Shaping a nanobody against a staphylococcal cytosolic protein

The nanobody covered a helical surface on its target, a cytosolic protein from Staphylococcus. Leucines, isoleucines, a methionine and a tyrosine offered nonpolar packing there, among glutamines and charged side chains.

Target sequence: MFTGYKKISDLETAYDEERRKLNDKLEQLQEIKHQIKLDCEYSYDCFLYLKNKMDYSQESNVKMTHIINEFNDEMTQRIKNEEMKIERSKDELKREYLKEIEKMGGRE

Starting nanobody sequence: QLQLVESGGGLVQAGGSMRLSCAASGTGTIMIMGWHRQAPGKQRELVAKIGYPAAVYDDSVKGRFTISRDNTKNTVYLQMNSLKVEDTAVYYCAAFTLDEIVERYWGQGTQVTVSS

Predicted starting complex, target first:
């Protein structure tokens, strides 16, 4: 008959799906982090190329490097903040799951 | 929220060329746009992606395909040259946004068929 086994298995399936969605978000953030690294490297390489073609001052080189680094630092911090929010969501999801398992009388 | 609309697919002979377009509409800071493809019975796989402005290509398309992005139109293009029968697939536009949270969006797909 339809017992707590079926209810518990449905709850476990729902939990696994929500956790997978959060892990997919973490993976998506890693892709963006990698792309930001590539974009920063590309920008620096383009600047060096233009510097060879033009008579850029040492001051201009320091300025461009600073701009690229500030962008990288800002985006890295935004990604870190999002990662932390997702990890907290995973912890909350786990706590809510364990509470519901206990309410249903299902041990472990 | 973001919507992606692909265009430009169809039938082409091997050795030919084709250009795919994908226009994005809606809201969000688009960090990456790109193209994936799925051949019958196979998993969807990356073809090319482009950030701002660095591009990444799958090894199977390097030197034949070129991805580009027009930020004034929020549109990504895939120029496909020297097409091969194995390039036959449904091509999907993808975009990643990052505002408060990360989101991934897919287009509807456009069929590319390369005949011998």
């Amino acid at each position: 008959m339809f017992t707590g086994y079926k209810k518990i298995s449905d709850l476990e399936t729902a939990y696994d799906e929500e956790r997978r969605k959060l892990n997919d978000k973490l993976e998506q953030l890693q892709e963006i982090k990698h792309q930001i690294k590539l974009d920063c490297e590309y920008s620096y390489d383009c600047f060096l190329y233009l510097k060879n073609k033009m008579d850029y001052s040492q001051e201009s080189n320091v300025k461009m490097t600073h701009i690229i680094n500030e962008f990288n630092d800002e985006m890295t911090q935004r990604i870190k903040n999002e990662e932390m929010k997702i990890e907290r969501s995973k912890d909350e999801l786990k706590r809510e799951y364990l509470k519901e398992i206990e309410k249903m009388g299902g041990r472990e | 929220q973001l919507q992606l609309v692909e265009s430009g697919g169809g039938l082409v002979q091997a050795g030919g060329s084709m250009r795919l377009s994908c226009a994005a509409s809606g809201t969000g800071t688009i960090m990456i746009m790109g193209w994936h493809r799925q051949a019958p019975g196979k998993q969807r796989e990356l073809v090319a992606k482009i950030g701002y402005p660095a591009a990444v290509y799958d090894d199977s398309v390097k030197g034949r395909f070129t991805i580009s992005r027009d930020n004034t139109k929020n549109t990504v293009y895939l120029q496909m040259n020297s097409l091969k029968v194995e390039d036959t697939a449904v091509y999907y536009c993808a975009a990643f946004t990052l505002d408060e949270i990360v989101e991934r969006y897919w287009g509807q797909g456009t069929q590319v068929t390369v005949s011998s």

Every structure and effect described here came from a computer prediction, not a measurement. Residues are numbered sequentially along each chain, without an antibody numbering scheme.

At the start, the binder's CDR1 loop lay against target Ile32, Gln35, Ile36 and Met75, and CDR2 covered the stretch from Gln35 to Tyr42. CDR3 reached the target between Lys25 and Ile32, and again between Arg78 and Lys85. Each step made one or more swaps in the current lead, the best design up to that point.

Step 1. The predicted outcome of A54H with D99W was a loss of binding. Binder Ala54 in CDR2 had rested against target Leu38 and Asp39, with backbone hydrogen bonds to Gln35 and Asp39, while binder Asp99 in CDR3 only grazed target Arg78. Either larger ring may have been hard to accommodate, but the variant could not be placed reliably. The starting design remained the current lead.

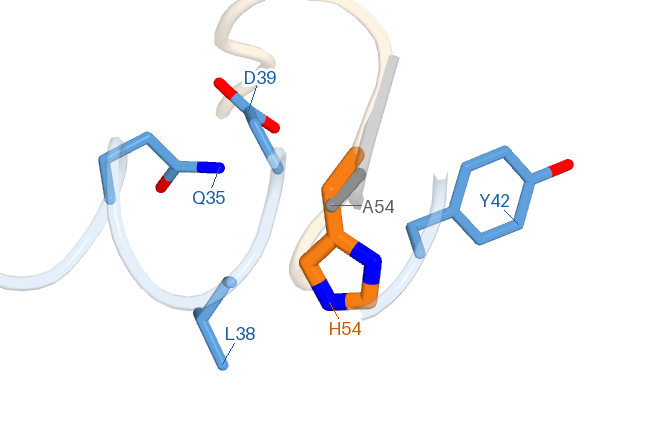
A54H beside target Gln35, Leu38, Asp39 and Tyr42, with the old side chain gray, the new one orange and target residues blue. Here and below, any dashes link polar atoms that lie close in one sampled model; the text goes by what most predictions agree on, which may be fewer bonds.

Step 2. Against the target, R104Q made for an essentially unchanged binder in the prediction. Binder Arg104 in CDR3 had leaned on target Gln28 and shared a backbone hydrogen bond with it. Glutamine could plausibly do both, although its placement was too uncertain to tell. The swap was not kept.

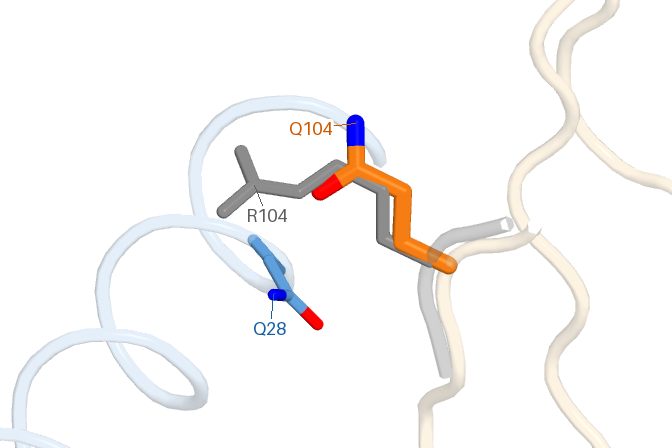
R104Q beside target Gln28.

Step 3. M31V with G51Y was predicted to be detrimental to binding, relative to the current lead. Binder Met31 in CDR1 had reached a nonpolar patch of target Ile32, Ile36 and Met75, and binder Gly51 in CDR2 lay just within reach of target Gln35 and Asp39. Valine may have fallen short, or tyrosine may have crowded the helix. No dependable structure settled the matter, and both were dropped.

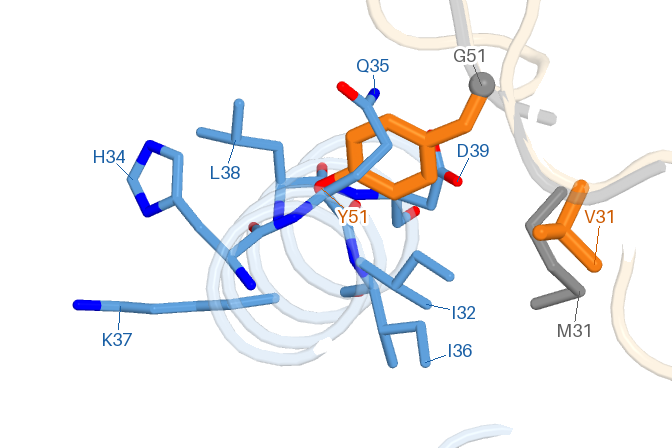
M31V and G51Y laid onto the earlier design's pose, near target Ile32, Gln35, Ile36 and Asp39.

Step 4. The variant with G51R, L98F and E100D was built from the current lead and was computed to be the weaker binder. In CDR3, Leu98 had touched target Ile32 and made a backbone hydrogen bond to Arg78, while binder Glu100 formed a salt bridge with target Lys85. The swaps added bulk at two positions and shortened the acid at the third. Their new contacts were unresolved, and none was carried forward.

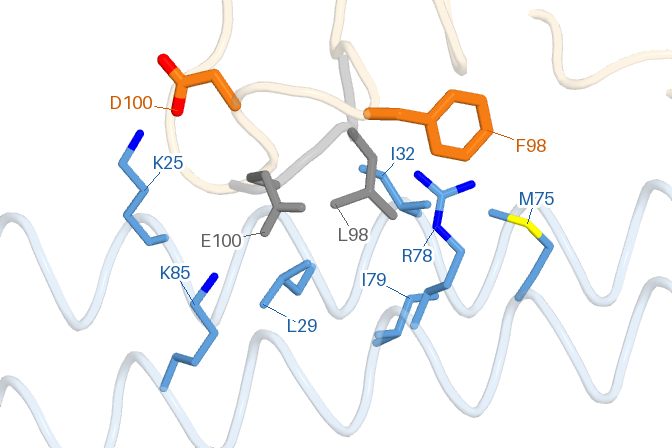
L98F and E100D laid onto the earlier design's pose, near target Ile32, Met75, Arg78 and Lys85.

Step 5. The P53V variant bound the target far better, according to the prediction. Binder Pro53 in CDR2 had rested on target Tyr42. Valine kept that contact and added both packing and a backbone hydrogen bond with target Asp39. Proline lacks an amide hydrogen and restricts the backbone, so replacing it probably let the loop engage this acid more fully. Elsewhere, binder Ile32 and Tyr52 gained packing on target Glu31 and Phe71, respectively, while binder Ile101 and Arg104 lost theirs on target Glu82 and Gln28. This variant became the current lead.

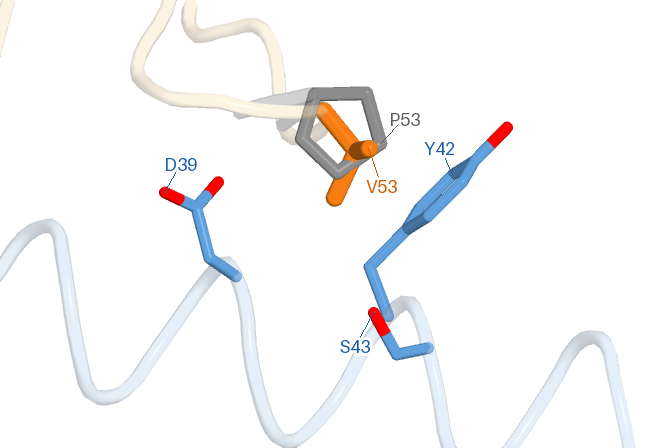
P53V beside target Asp39, Tyr42 and Ser43.

Step 6. The modelled outcome of Y52E, A54V and F96V together was a gain in binding. In CDR2, Glu52 traded the tyrosine's contact with target Phe71 for packing on Asp39, keeping the backbone hydrogen bond. Binder Val54 retained alanine's contacts, perhaps filling the space by target Leu38 and Tyr42 more snugly. In CDR3, Val96 still touched target Ile32 but gave up Gln28 and Glu31. Binder Arg104 gained a salt bridge to that glutamate, possibly using the vacated room, and exchanged its hydrogen bond to target Gln28 for packing. No swap could be credited alone, and all three entered the current lead.

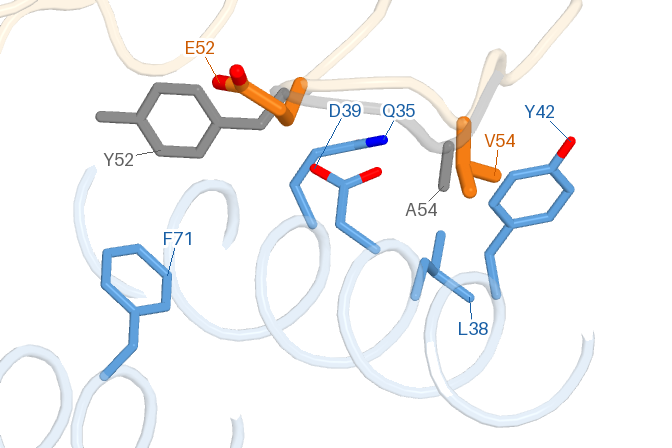
A54V and Y52E beside target Gln35, Leu38, Asp39, Tyr42 and Phe71.

Step 7. G51L made for a far worse binder in the prediction. Where glycine had hardly met the helix, leucine pressed against target Gln35 and Ile36, and binder Met31 lost its own contact with Ile36. New packing can come at a neighbour's expense, and this lone swap suggested that position 51 had little room for a side chain or needed glycine's backbone freedom. Gly51 stayed.

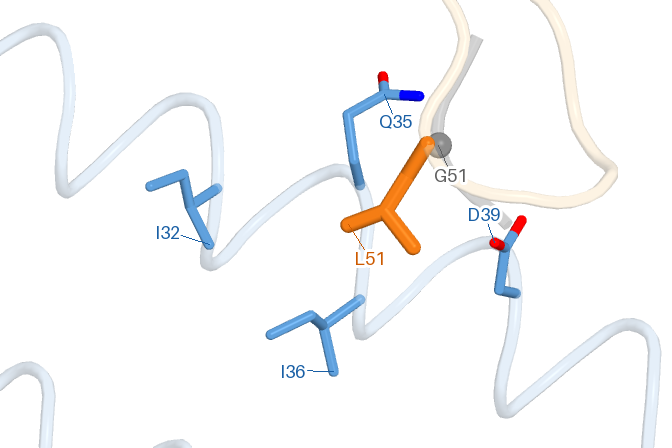
G51L beside target Ile32, Gln35, Ile36 and Asp39.

Step 8. M31A with E100D was likely, as modelled, to be detrimental to binding. Binder Met31 had covered target Ile32 and Ile36, and binder Glu100 had by now only brushed target Glu82 and Lys85. Neither replacement held a lasting contact. CDR3 gained contacts with target Gln28, Leu29 and Met75 but lost backbone hydrogen bonds to Lys25 and Arg78. Losing methionine's nonpolar reach was a plausible cause, though it was not tested alone. The current lead stood.

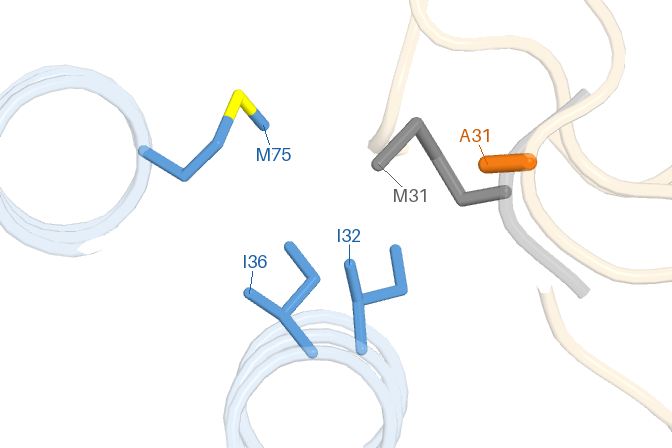
M31A beside target Ile32, Ile36 and Met75.

Step 9. The variant with I101G and E103Q, built from the current lead, was predicted to be the stronger binder. In CDR3, position 101 only skimmed target Glu82 before and after. Binder Gln103 replaced a salt bridge to target Lys25 with a hydrogen bond, and binder Arg104 regained its backbone hydrogen bond to target Gln28. A more flexible, less acidic loop may have settled better near the target's glutamates. Both swaps joined the current lead.

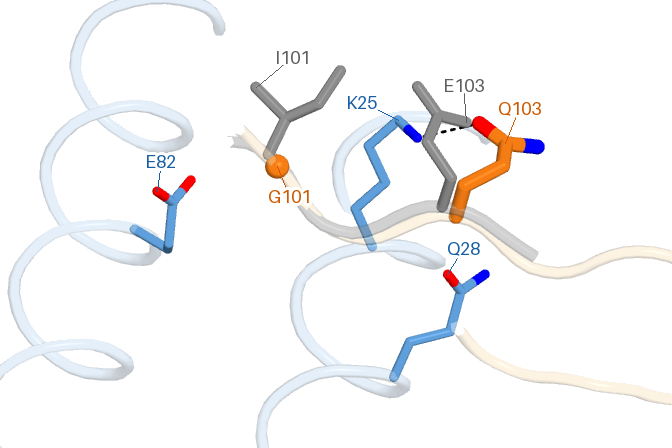
E103Q and I101G beside target Lys25, Gln28 and Glu82.

Step 10. The V54I variant was expected to bind about as well as the current lead. Isoleucine preserved the backbone hydrogen bonds to target Gln35 and Asp39 and the packing on Leu38, Asp39 and Tyr42, so its extra carbon found no new partner. Binder Lys49 lost its salt bridge and packing with target Glu31, and binder Val53 its packing on target Asp39, without evident net cost. Val54 was retained.

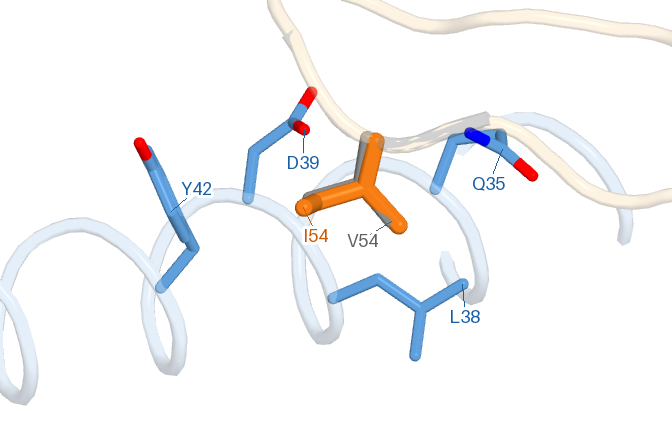
V54I beside target Gln35, Leu38, Asp39 and Tyr42.

Step 11. The computed outcome of G51V, L98V and V102M was a large loss of binding. Binder Leu98 had lain against target Arg78. Binder Val102 had nestled among target Lys25, Gln28 and Leu29, with a backbone hydrogen bond to the lysine. No trustworthy complex emerged. Filling position 51 was suspect after step 7, but either CDR3 swap could have contributed, and all were discarded.

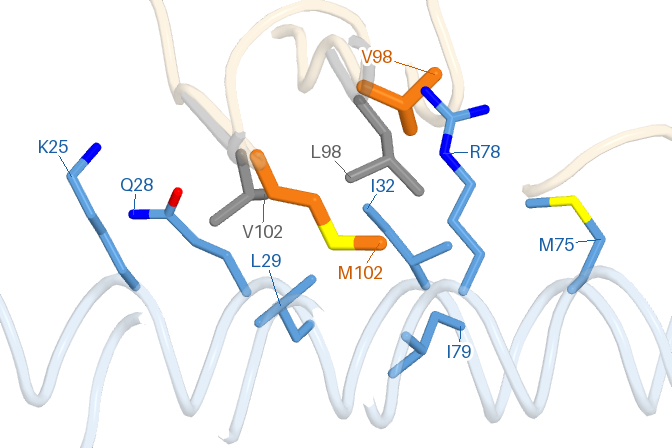
V102M and L98V laid onto the earlier design's pose, near target Lys25, Gln28, Leu29 and Arg78.

Step 12. E52R with E100D made for a binder of much the same predicted strength. Binder position 52 kept its backbone hydrogen bond to target Asp39 despite the charge reversal, which suggested that the main chain mattered most there. Binder Asp100 made a salt bridge to target Lys85, which glutamate had only brushed, but also sat near the like charge of target Glu82. Attraction and repulsion may have cancelled. The current lead was unchanged.

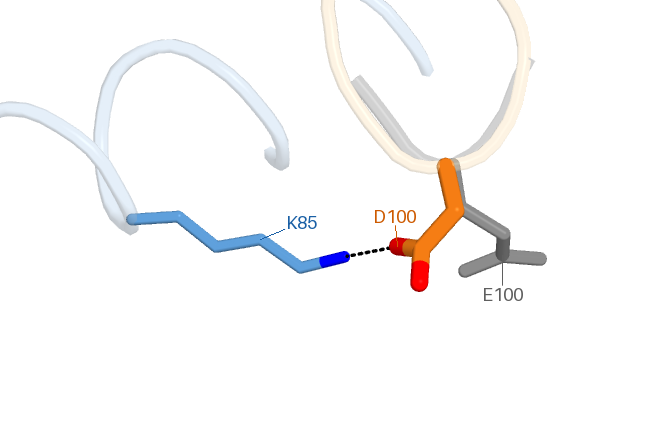
E100D beside target Lys85.

Step 13. L98G with G101F was predicted to be strongly detrimental to binding. The first swap removed the binder side chain that had rested on target Arg78, and the second put a ring where glycine had scarcely reached target Glu82. Lost packing or an altered CDR3 shape could have been responsible, but the variant's position on the target was uncertain. Neither swap was kept.

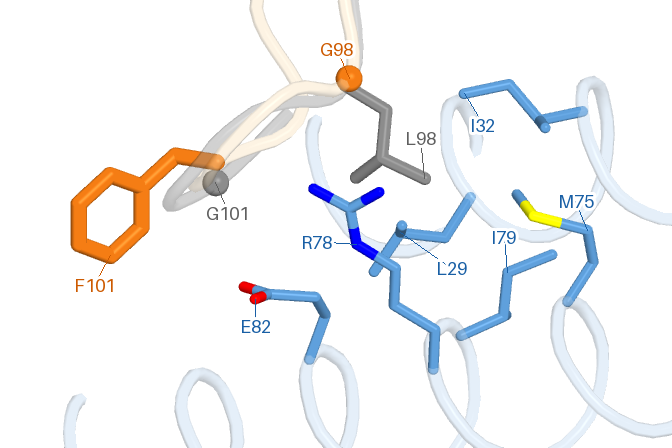
L98G and G101F laid onto the earlier design's pose, near target Ile32, Met75, Arg78 and Glu82.

Step 14. Built from the current lead, the variant with I32V, I50N and D99S was modelled as much the weaker binder. The binder's Ile32 had spanned target Glu31, Ile32 and Gln35, its Ile50 had grazed target Gln35, and its Asp99 had made a backbone hydrogen bond to target Arg78. Without a reliable complex, reduced CDR1 packing or a disturbed base of CDR2 remained conjecture. All three were set aside.

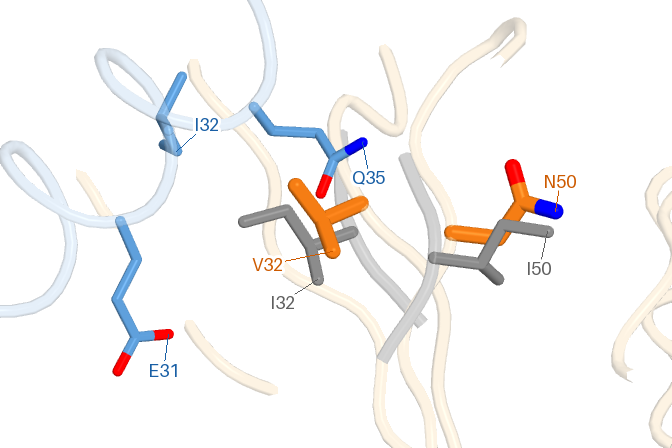
I32V and I50N beside target Glu31, Ile32 and Gln35.

Step 15. The variant with I32T and R104N bound far worse, by prediction. Binder Thr32, smaller and more polar than isoleucine, kept target Gln35 but lost Glu31 and Ile32. Binder Asn104 hydrogen-bonded to target Gln28 without arginine's packing or its salt bridge to Glu31. Binder Lys49 also let go of target Glu31, and binder Gln103 of target Lys25. Stripping so many partners from Glu31 probably contributed, and the current lead stood.

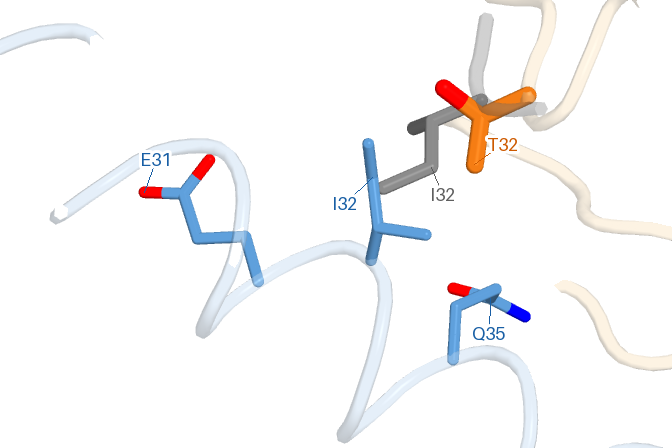
I32T beside target Glu31, Ile32 and Gln35.

Step 16. The expected outcome of V54G with L98Y was a large loss of binding. Glycine removed the binder side chain that had met target Leu38, Asp39 and Tyr42, while tyrosine put a bulky ring where leucine had met target Arg78. Either could have loosened the fit, but the new contacts could not be established. Both swaps were dropped.

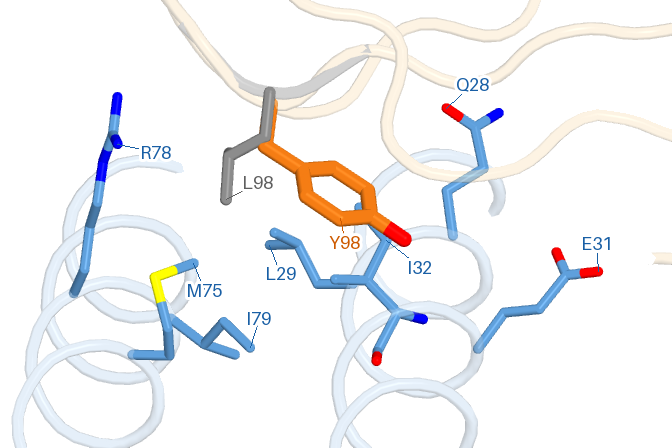
L98Y laid onto the earlier design's pose, near target Leu29, Ile32, Met75 and Arg78.

Step 17. M31I with G101Y made for a worse binder in the prediction. Binder Ile31 touched target Ile32 but no longer Ile36, consistent with a branched chain lacking methionine's reach. Binder Tyr101, for all its size, met target Glu82 as faintly as glycine had, and binder Leu98 lost its packing on target Arg78. Neither swap was carried forward.

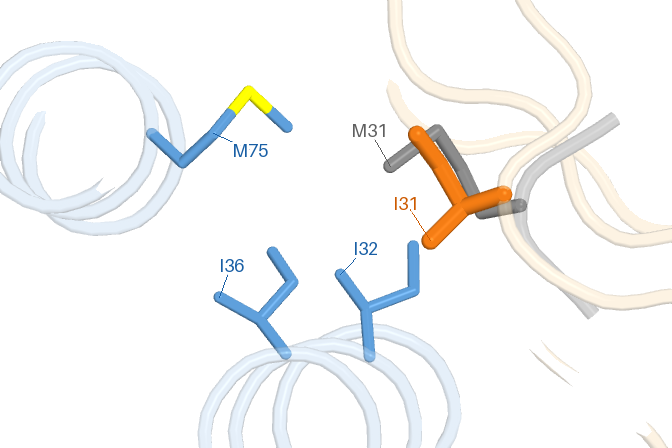
M31I beside target Ile32, Ile36 and Met75.

The best design overall was the lead from step 9, carrying Y52E, P53V, A54V, F96V, I101G and E103Q. It was predicted to bind far better than the start, and its interface was modelled with confidence.

Final nanobody sequence: QLQLVESGGGLVQAGGSMRLSCAASGTGTIMIMGWHRQAPGKQRELVAKIGEVVAVYDDSVKGRFTISRDNTKNTVYLQMNSLKVEDTAVYYCAAVTLDEGVQRYWGQGTQVTVSS

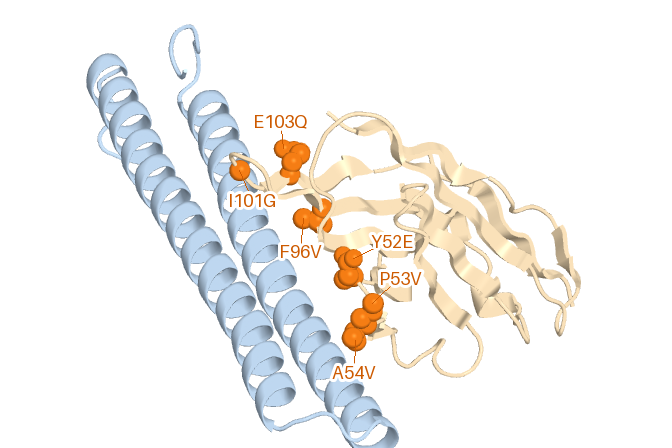
The whole final complex, with the target pale blue, the binder pale orange and side chains that differ from the start as orange spheres.

In CDR2, the predictions favored backbone hydrogen bonds from binder positions 52 to 54 to target Asp39. Valine in place of proline at 53 was the clearest single gain. Valine or isoleucine at 54 suited target Leu38 and Tyr42, while binder position 52 accepted either charge. In CDR1, they favored the long, nonpolar Met31 and the branched Ile32 over the target's isoleucines.

In CDR3, the preferred design set the aliphatic Val96, Leu98 and Val102 against target Ile32, Arg78 and Leu29, respectively, and had glycine at 101. Polar contacts completed the interface: binder Asp99 with target Arg78, binder Gln103 with target Lys25, and binder Arg104, joined by Lys49, with target Glu31.

The predictions argued against proline at binder position 53 and against replacing Gly51. They also disfavored variants that shortened binder Met31 or Ile32, replaced Leu98, or put an aromatic ring at 101, although those swaps always came with others and their individual costs remained uncertain.